Side-chain substitutions in a minibinder for a PKD domain-containing protein

The target is a PKD domain-containing protein from Halorussus.

Target sequence: MAEQSEAATHDDVSSGPTDVVLSSSTDRQTDPSRNSWTAGFEYAPGAPVAGNPVLFEAETASEGTDARYEWAFGDGATATGEKASHVYDSGGEHAVTVTVTSDGGETRTVRRSVTVYREVAVEVGDADADGNLAVTLRANGAFDPADAVAPESLRFGAPTALAAGSGASPVRSEARDGDLRVRVPADEAGLRSDDAPGRLAGHTTDGVPVAGTAERT

Starting binder sequence: MSLKEKFEEVLEELVEVLEEEYGLSKEEIKKLIEFFKRTDVSPEERRERWKKYPGLIEIIIEKMDPVKEYGEMYIIFPEFLAKALEELQ

Predicted starting complex, target first:
Amino acid sequence: MAEQSEAATHDDVSSGPTDVVLSSSTDRQTDPSRNSWTAGFEYAPGAPVAGNPVLFEAETASEGTDARYEWAFGDGATATGEKASHVYDSGGEHAVTVTVTSDGGETRTVRRSVTVYREVAVEVGDADADGNLAVTLRANGAFDPADAVAPESLRFGAPTALAAGSGASPVRSEARDGDLRVRVPADEAGLRSDDAPGRLAGHTTDGVPVAGTAERT
Amino acid sequence: MSLKEKFEEVLEELVEVLEEEYGLSKEEIKKLIEFFKRTDVSPEERRERWKKYPGLIEIIIEKMDPVKEYGEMYIIFPEFLAKALEELQ
């Protein structure tokens, strides 16, 4: 014997300080209409970089335009509204939540981990006779890729290939005055000539995510 | 109108706001763009600079919809801003 689908008390708390969600989300809605709306969010860019804005947009499958949106970005910062932005000052995994409150007071909380990358300057040259691109991670006063980056972690290619878990892996690497140069098979990078430049992603030896967009030289 | 063309129009509007609402000269805008292109500036310093111009991000959010469609173009924002400035003279 079951009265309803049991969804009571399953809403999670998330909206920075959690007082609103705790009081309204635990058991407000146990009727069948609870399944008639959903909440979610997307963000851009897909590989965000610390120090640059990340744009967030909530999604809801409800009729109301009067819903309330509360964001927590995982670093203590908060915002309101269906669309929001945030600038992270550090890389790593951030637990991002949006709490959507309907006109009727029902709340839904959506939580996603957002990987924020440390930006590195990247240059790409033409393919060599063996078909390998020279991809250089440039040192600066705060960061020496030769010392800090794990070359085996790197993938280079079209943004869509990287998002799919593809991209070219280095076949060689060398240090050059703090810079890290790698050679990657061009045919695995998935780049089209005359399109947007490729992207590099990977991590430091300590596991800090790094990413950069290649500039043509 | 393509997504790229729409994005470029938004960037032109951002330059106009920098001039009219924030009072920046074209030379000051170029310096701002160069600052955002530097990778030797800490993320904390870049965040503090963004705080001086809160209306820029709000214009992007207001004028560009949906977020997913513009994500990859957004990551190269300083380069598009520089191009828009060159075209405005």
């Amino acid at each position: 014997m079951a009265e309803q689908s049991e969804a009571a008390t399953h809403d999670d708390v998330s909206s920075g300080p959690t007082d609103v969600v705790l009081s309204s989300s635990t058991d407000r809605q146990t009727d069948p209409s609870r399944n008639s709306w959903t909440a979610g969010f997307e963000y851009a860019p897909g590989a965000p970089v610390a120090g640059n804005p990340v744009l967030f947009e909530a999604e809801t499958a409800s009729e109301g335009t009067d819903a309330r949106y509360e964001w927590a970005f995982g670093d203590g910062a908060t915002a309101t509204g269906e669309k929001a932005s945030h600038v992270y000052d550090s890389g790593g995994e951030h637990a991002v939540t949006v709490t959507v409150t309907s006109d009727g007071g029902e709340t839904r909380t959506v939580r996603r981990s957002v990987t924020v990358y440390r930006e590195v300057a990247v240059e790409v040259g033409d393919a060599d006779a063996d078909g390998n691109l020279a991809v250089t991670l440039r040192a600066n006063g705060a960061f020496d890729p030769a010392d800090a980056v794990a070359p085996e972690s790197l993938r280079f290619g079209a943004p869509t290939a990287l998002a799919a878990g593809s991209g070219a892996s280095p076949v060689r690497s060398e240090a050059r005055d703090g810079d890290l140069r790698v050679r990657v098979p061009a045919d695995e990078a998935g780049l089209r000539s005359d399109d947007a430049p490729g992207r590099l992603a990977g991590h430091t030896t300590d596991g800090v995510p790094v990413a950069g967009t290649a500039e043509r030289t | 109108m393509s997504l790229k063309e729409k994005f470029e129009e938004v960037l032109e509007e951002l330059v106009e706001v920098l001039e009219e609402e924030y009072g920046l000269s074209k030379e000051e805008i170029k310096k701002l763009i160069e600052f955002f292109k530097r990778t030797d500036v800490s993320p904390e310093e870049r965040r503090e600079r963004w705080k001086k111009y809160p209306g820029l991000i709000e214009i992007i959010i207001e004028k560009m919809d949906p977020v997913k469609e513009y994500g990859e173009m957004y990551i190269i924002f300083p380069e598009f801003l520089a191009k828009a400035l060159e075209e405005l003279q």

All structures and binding changes here are computed rather than measured, and each outcome reflects how a predictive model rates the variant's interface.

1. What happens when Arg47Leu puts a hydrophobic side chain on the binder's third helix? Prediction: The variant underperforms in silico, and the starting design remains the current lead. Arg47 lies against target Val87 and Asp89 and forms a salt bridge with the aspartate. Leucine touches both residues but cannot pair with a charge, which suggests that the salt bridge adds something packing alone does not.

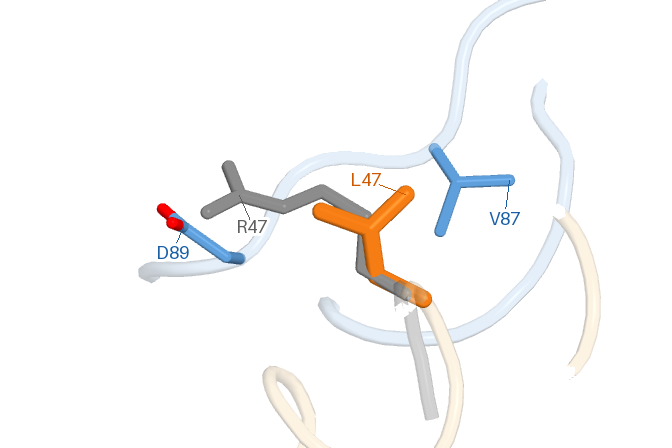
Arg47Leu beside target Val87 and Asp89, with the old side chain in gray, the new one in orange and target residues in blue. Each close-up shows one of several predicted models, with close polar atoms joined by dashes; the text follows the consensus of the predictions, so the two can differ.

2. One turn along the same helix, what does Trp50Ser do? Prediction: It is expected to hurt badly and is dropped. Trp50 rests on target Pro53 and Val87 and hydrogen bonds to the backbone of target Gly51. With serine, the binder cannot be placed reliably on the target. The likely reason is that the indole supplies both a broad nonpolar face and a well-positioned hydrogen bond donor.

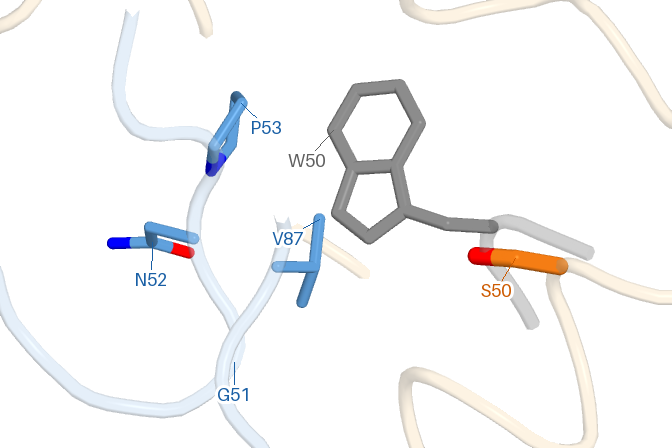
Trp50Ser with target Gly51, Asn52, Pro53 and Val87.

3. How does the binder fare with Arg46Tyr and Arg47Asn in helix 3 and Ile61Tyr in helix 4? Prediction: It is predicted to bind far more weakly, so none is kept. In the current lead, Arg46 pairs with target Glu119, Arg47 pairs with target Asp89, and Ile61 sits against target Leu55, Lys83 and Ala84. The variant has no dependable bound arrangement. Lost charges, added bulk at position 61, or both could be responsible.

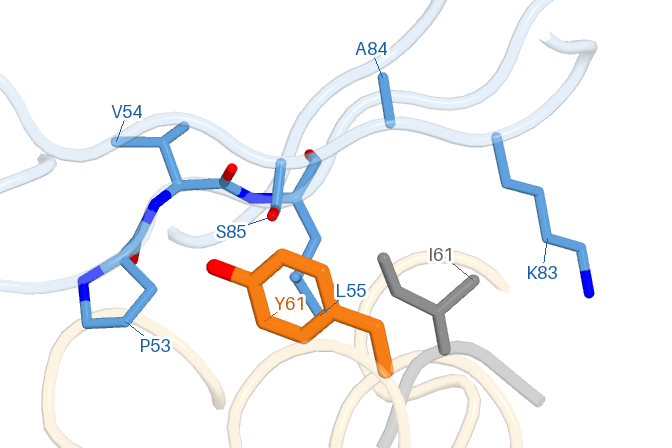
Ile61Tyr, laid onto the earlier design's pose, near target Leu55, Lys83 and Ala84.

4. What about Pro78Leu in the binder's fifth helix? Prediction: This variant is far inferior by the score and is set aside. Pro78 has no consistent contact with the target, yet with leucine the binder's placement becomes uncertain. The contacts do not explain this; the proline may help shape the binder itself.

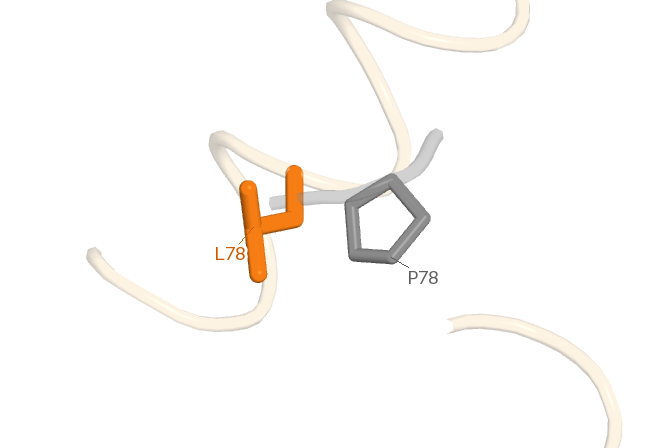
Pro78Leu, laid onto the earlier design's pose, with no target residue close enough to draw.

5. Suppose the binder takes Asp40Glu and Val67Ser in its loops and Ile60Met in helix 4. What follows? Prediction: The set is predicted to be harmless, but brings no gain and is not adopted. Glu40 only grazes target Asn140, where Asp40 packs, and position 60 just brushes target Leu55 either way. Ser67 gives up valine's contacts with target Tyr43, Ala44, Leu55 and Glu57, including a backbone hydrogen bond. Those contacts may be dispensable, or offset by a new hydrogen bond from binder Thr39 to target Asn140.

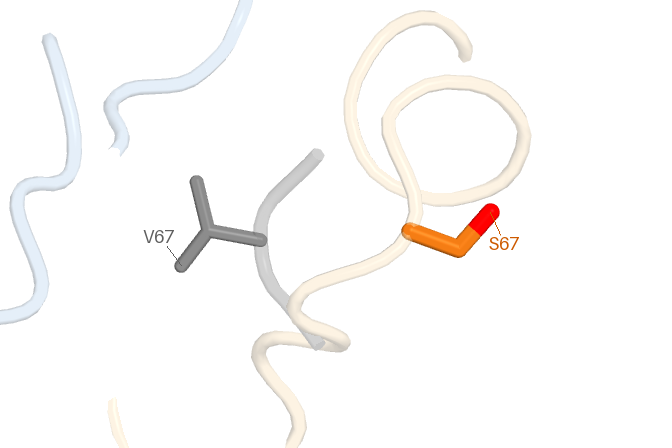
Val67Ser, with the old binder laid onto the new pose and no target residue close enough to draw.

6. What comes of combining Trp50Tyr in helix 3, Ile57Val in helix 4 and Met64Leu in the following loop? Prediction: The combination underperforms severely in silico and is discarded. In the current lead, binder Trp50 and Ile57 both cover target Pro53, while Met64 scarcely reaches target Lys83. No trustworthy complex emerges for the variant. Tyrosine may fail to reproduce the indole's shape and its bond to target Gly51, although the three effects cannot be separated.

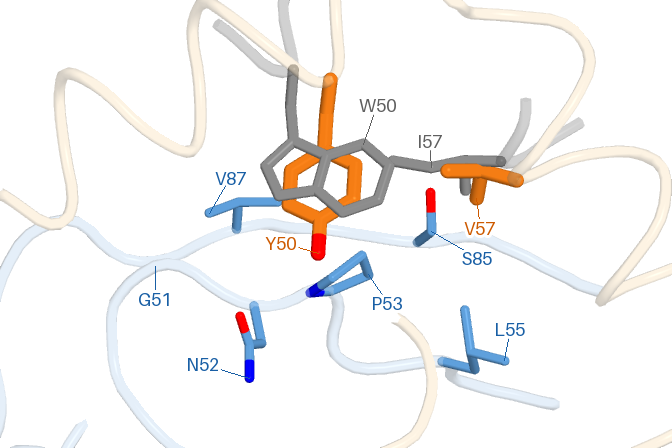
Trp50Tyr and Ile57Val near target Gly51, Pro53, Leu55 and Val87.

7. And Trp50Leu on its own? Prediction: Binding is expected to be much weaker, so tryptophan stays. Leucine is nonpolar, but it has neither a flat ring to lay on target Pro53 and Val87 nor a side-chain donor for target Gly51. As with serine and the tyrosine-containing variant, the binder finds no convincing position. Hydrophobic character alone appears insufficient here.

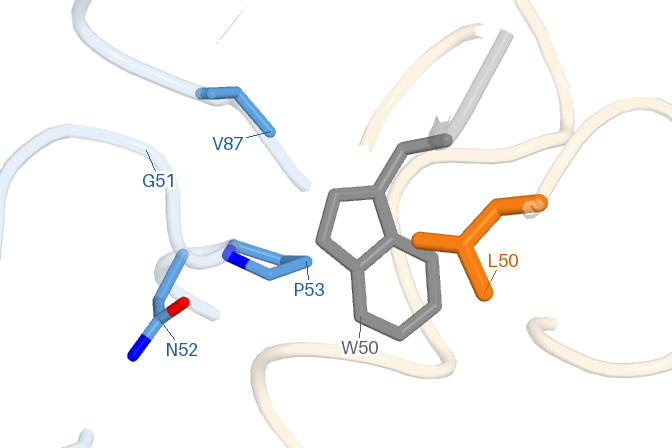
Trp50Leu with target Gly51, Asn52, Pro53 and Val87.

8. What is the effect of Tyr74Pro in the binder's fifth helix? Prediction: It is predicted to be harmful, and the starting design still leads. Tyr74 leans on target Pro53 and Leu55, whereas proline makes no lasting contact. Proline also restricts the backbone and lacks the amide hydrogen used in helical hydrogen bonds, so the cost may come from a disturbed helix more than from the missing ring.

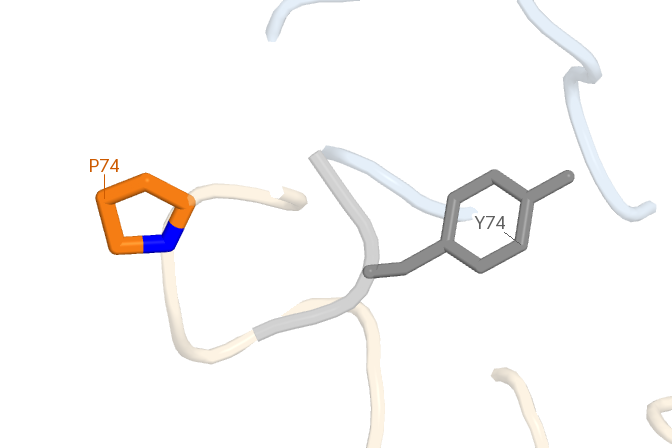
Tyr74Pro, with the old binder laid onto the new pose and no target residue near enough to show.

9. How do Ile61Lys in helix 4 and Met73Leu and Tyr74Thr in helix 5 perform together? Prediction: The variant outperforms the starting design in silico and becomes the current lead. Lys61 keeps isoleucine's packing against target Lys83 and Ala84, loses that against target Leu55, and adds a backbone hydrogen bond to Lys83. Binder position 73 has no regular partner before or after. Thr74 leaves target Pro53 and Leu55 and only skims Pro45 and Thr213, so the tyrosine ring seems dispensable in this combination. The new hydrogen bond may contribute, but no single substitution can claim the gain.

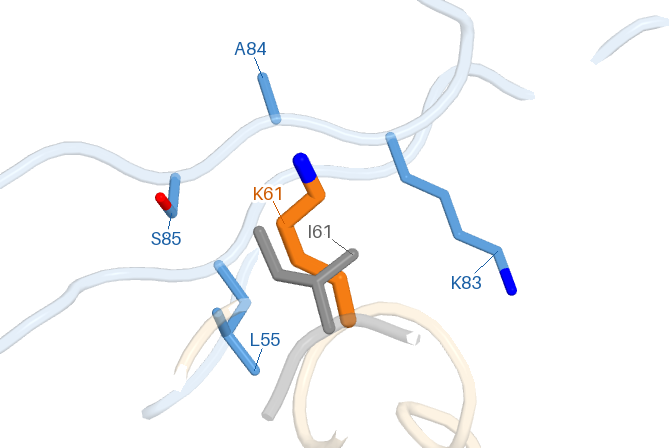
Ile61Lys with target Leu55, Lys83, Ala84 and Ser85.

10. What does Glu72Leu, in helix 5, do to this new lead? Prediction: The two are about level by the score, and glutamate is retained. The binder shifts on the target, but neither side chain holds a contact with it, which may be why removing the charge matters so little.

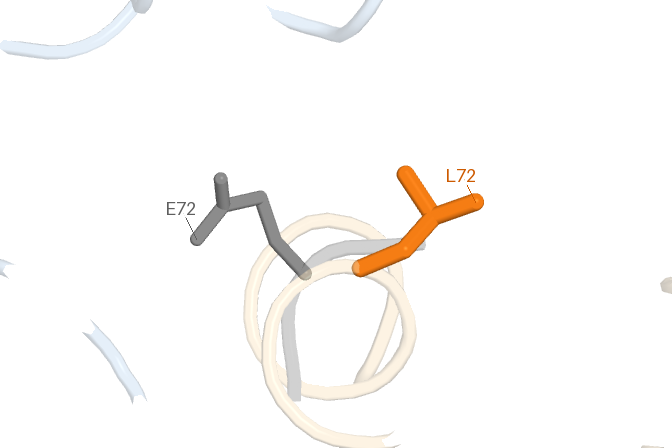
Glu72Leu, with the old binder laid onto the new pose and no target residue within drawing range.

11. Back on helix 3, how does Arg46Asn fare? Prediction: It is predicted to be very harmful and is not carried forward. Both side chains touch target Gly51, but asparagine trades the salt bridge with target Glu119 for a hydrogen bond to target Asn52. Binder Thr39 also loses its packing against target Glu119 and Ala121. A short, neutral amide seems a poor replacement for arginine's reach and charge near this acidic residue.

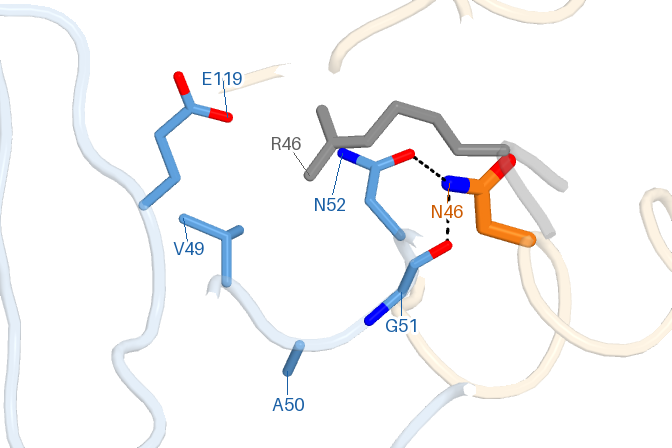
Arg46Asn near target Gly51, Asn52 and Glu119.

12. What if Lys4Tyr in helix 1 accompanies Leu73Lys and Phe77Trp in helix 5? Prediction: The set is expected neither to help nor to hurt, leaving the current lead in place. Binder position 4 makes no steady contact either way. Unlike leucine, Lys73 engages the target, through a salt bridge with Glu42 and a hydrogen bond between its own backbone and that of Gly46. Trp77 keeps phenylalanine's contact with target Pro53 and adds Asn52. The binder also moves, and the extra contacts bring no evident advantage.

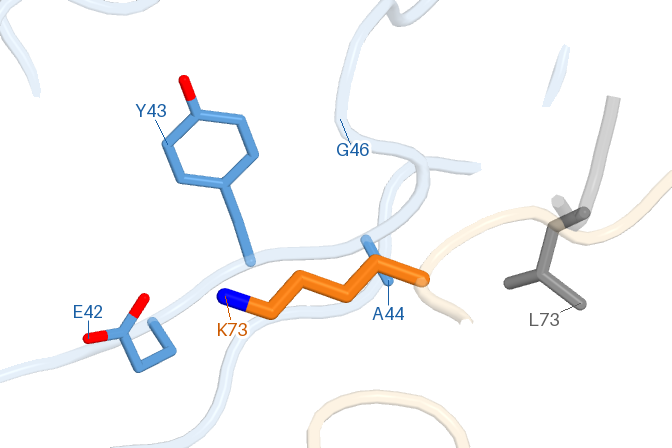
Leu73Lys, with the old binder laid onto the new pose, near target Glu42, Tyr43, Ala44 and Gly46.

13. What results from Ile75Met, also in helix 5? Prediction: The variant is predicted to bind more tightly and takes over as the current lead. Ile75 touches target Pro159 and Pro197, while methionine retains only Pro159. The contacts alone do not account for the gain. Perhaps a flexible, unbranched side chain settles against this surface more easily than a branched one.

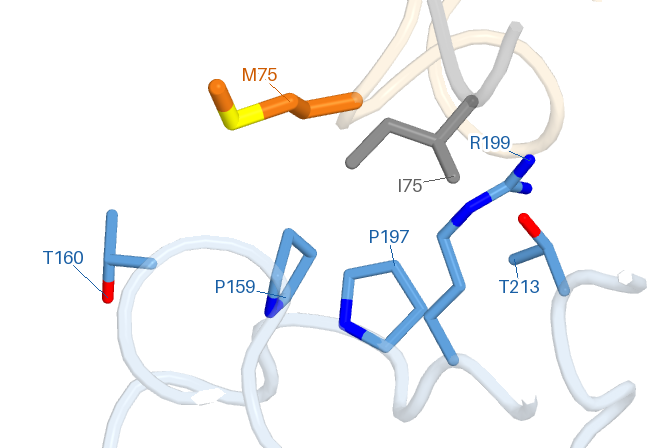
Ile75Met near target Pro159, Thr160, Pro197, Arg199 and Thr213.

14. How does the binder respond to Thr39Asp in the loop before helix 3? Prediction: The substitution is expected to help, and it joins the current lead. Thr39 by now has only glancing contact with target Ala121 and Asn140. Asp39 makes a backbone hydrogen bond to Asn140, as threonine does in the starting design, and binder Pro43 gains contact with target Arg118. Aspartate may favor a loop shape that seats this region better.

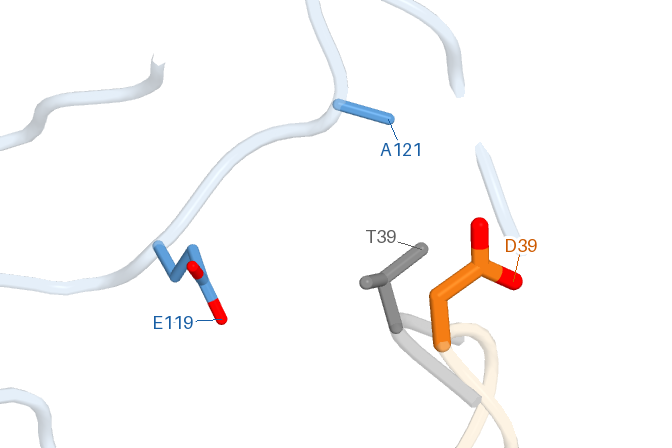
Thr39Asp with target Glu119 and Ala121.

15. What does Pro66Asn do in the loop between helices 4 and 5? Prediction: It underperforms heavily in silico, so proline stays. Pro66 nestles against target Leu55 and Glu57, and asparagine holds neither. The binder shifts: its Met64 reaches target Leu55, but Arg47 loses a salt bridge with target Asp75, Pro43 leaves target Arg118, and Tyr70 leaves target Ala44. The proline ring probably provides both packing and a loop rigidity that supports distant contacts.

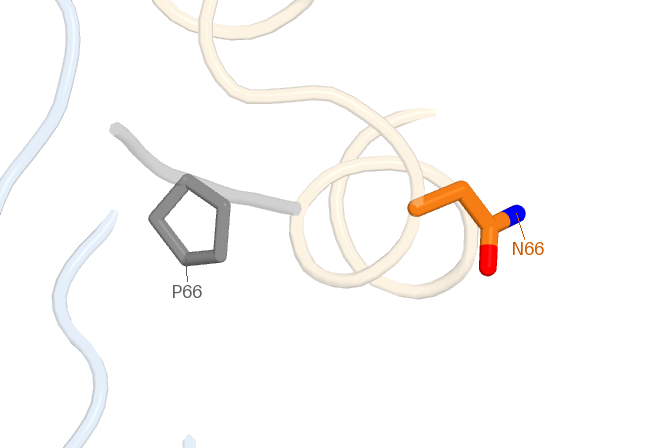
Pro66Asn, with the old binder laid onto the new pose and no target residue close enough to draw.

16. Where do the loop substitutions Asp40Glu and Val67Thr, together with Pro43Ala in helix 3, leave the binder? Prediction: It is far inferior by the score, and all three are dropped. Ala43 keeps proline's contacts with target Ala50 and Asp89 but loses Arg118. Glu40 loosens the contact with target Asn140, while Thr67, like valine, touches target Glu42. In the shifted complex, binder Arg46 gains a salt bridge with target Glu119, but Tyr70 loses its packing on target Ala44 and Pro45 and its hydrogen bond to Pro53. Since variant 5 tolerates Asp40Glu and a polar residue at 67, Pro43Ala is a plausible cause, though it is never tested alone.

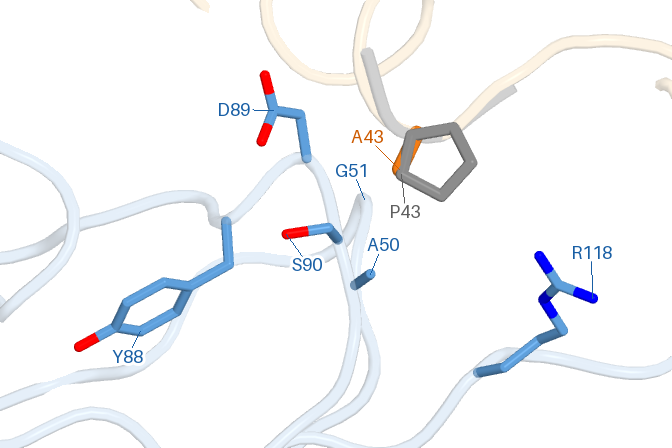
Pro43Ala near target Ala50, Asp89 and Arg118.

17. What happens with Glu44Asp and Arg47Val in helix 3, plus the loop substitution Val67Ser? Prediction: Much weaker binding is predicted, and the current lead stands. Val47 still touches target Val87 and Asp89 but forfeits arginine's salt bridges with Asp75 and Asp89. Where Glu44 packs against target Asp89, Asp44 brings a like charge close to it. Ser67 has little of valine's contact with target Glu42, and as the binder moves, its Tyr70 leaves target Ala44 and Pro45. A poorer charge match would agree with variant 1, but the other changes may share the cost.

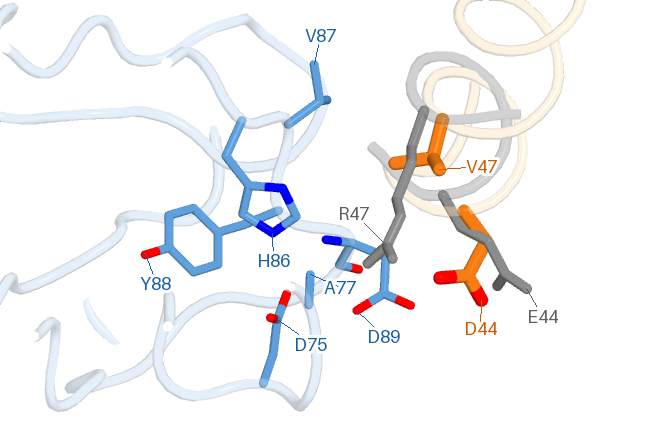
Arg47Val and Glu44Asp near target Asp75, Val87 and Asp89.

The best design overall is variant 14, which carries Thr39Asp, Ile61Lys, Met73Leu, Tyr74Thr and Ile75Met. It far outperforms the starting design in silico, and its interface is modelled with confidence.

Final binder sequence: MSLKEKFEEVLEELVEVLEEEYGLSKEEIKKLIEFFKRDDVSPEERRERWKKYPGLIEIIKEKMDPVKEYGELTMIFPEFLAKALEELQ

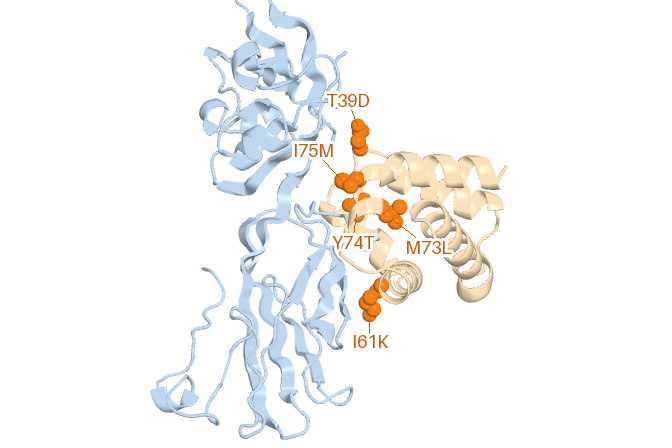
The whole final complex, with the target in pale blue, the binder in pale orange and side chains that differ from the start as orange spheres.

What, then, does this target want from a binder? The predictions favor an interface built around helix 3. Binder position 50 calls for tryptophan, covering target Pro53 and Val87 and bonding to the Gly51 backbone. Position 47 calls for a long, positive side chain facing target Asp75 and Asp89. Arginine is also favored at 46, although its salt bridge with target Glu119 is absent from the final model, and the case for Pro43 rests on a combined variant.

Beyond that helix, the predictions favor aspartate at binder position 39 beside target Asn140, proline at 66 against target Leu55 and Glu57, and methionine at 75. Binder Lys61, Leu73 and Thr74 are supported only as a set. Binder Tyr70, never substituted, lies across target Ala44, Pro45, Pro53 and Leu55, and loses contacts in several poorly rated variants. The predictions argue against replacing Trp50, removing either of the helix 3 arginines tested, putting proline at 74, or giving up Pro66 or Pro78, even though Pro78 has no steady partner on the target.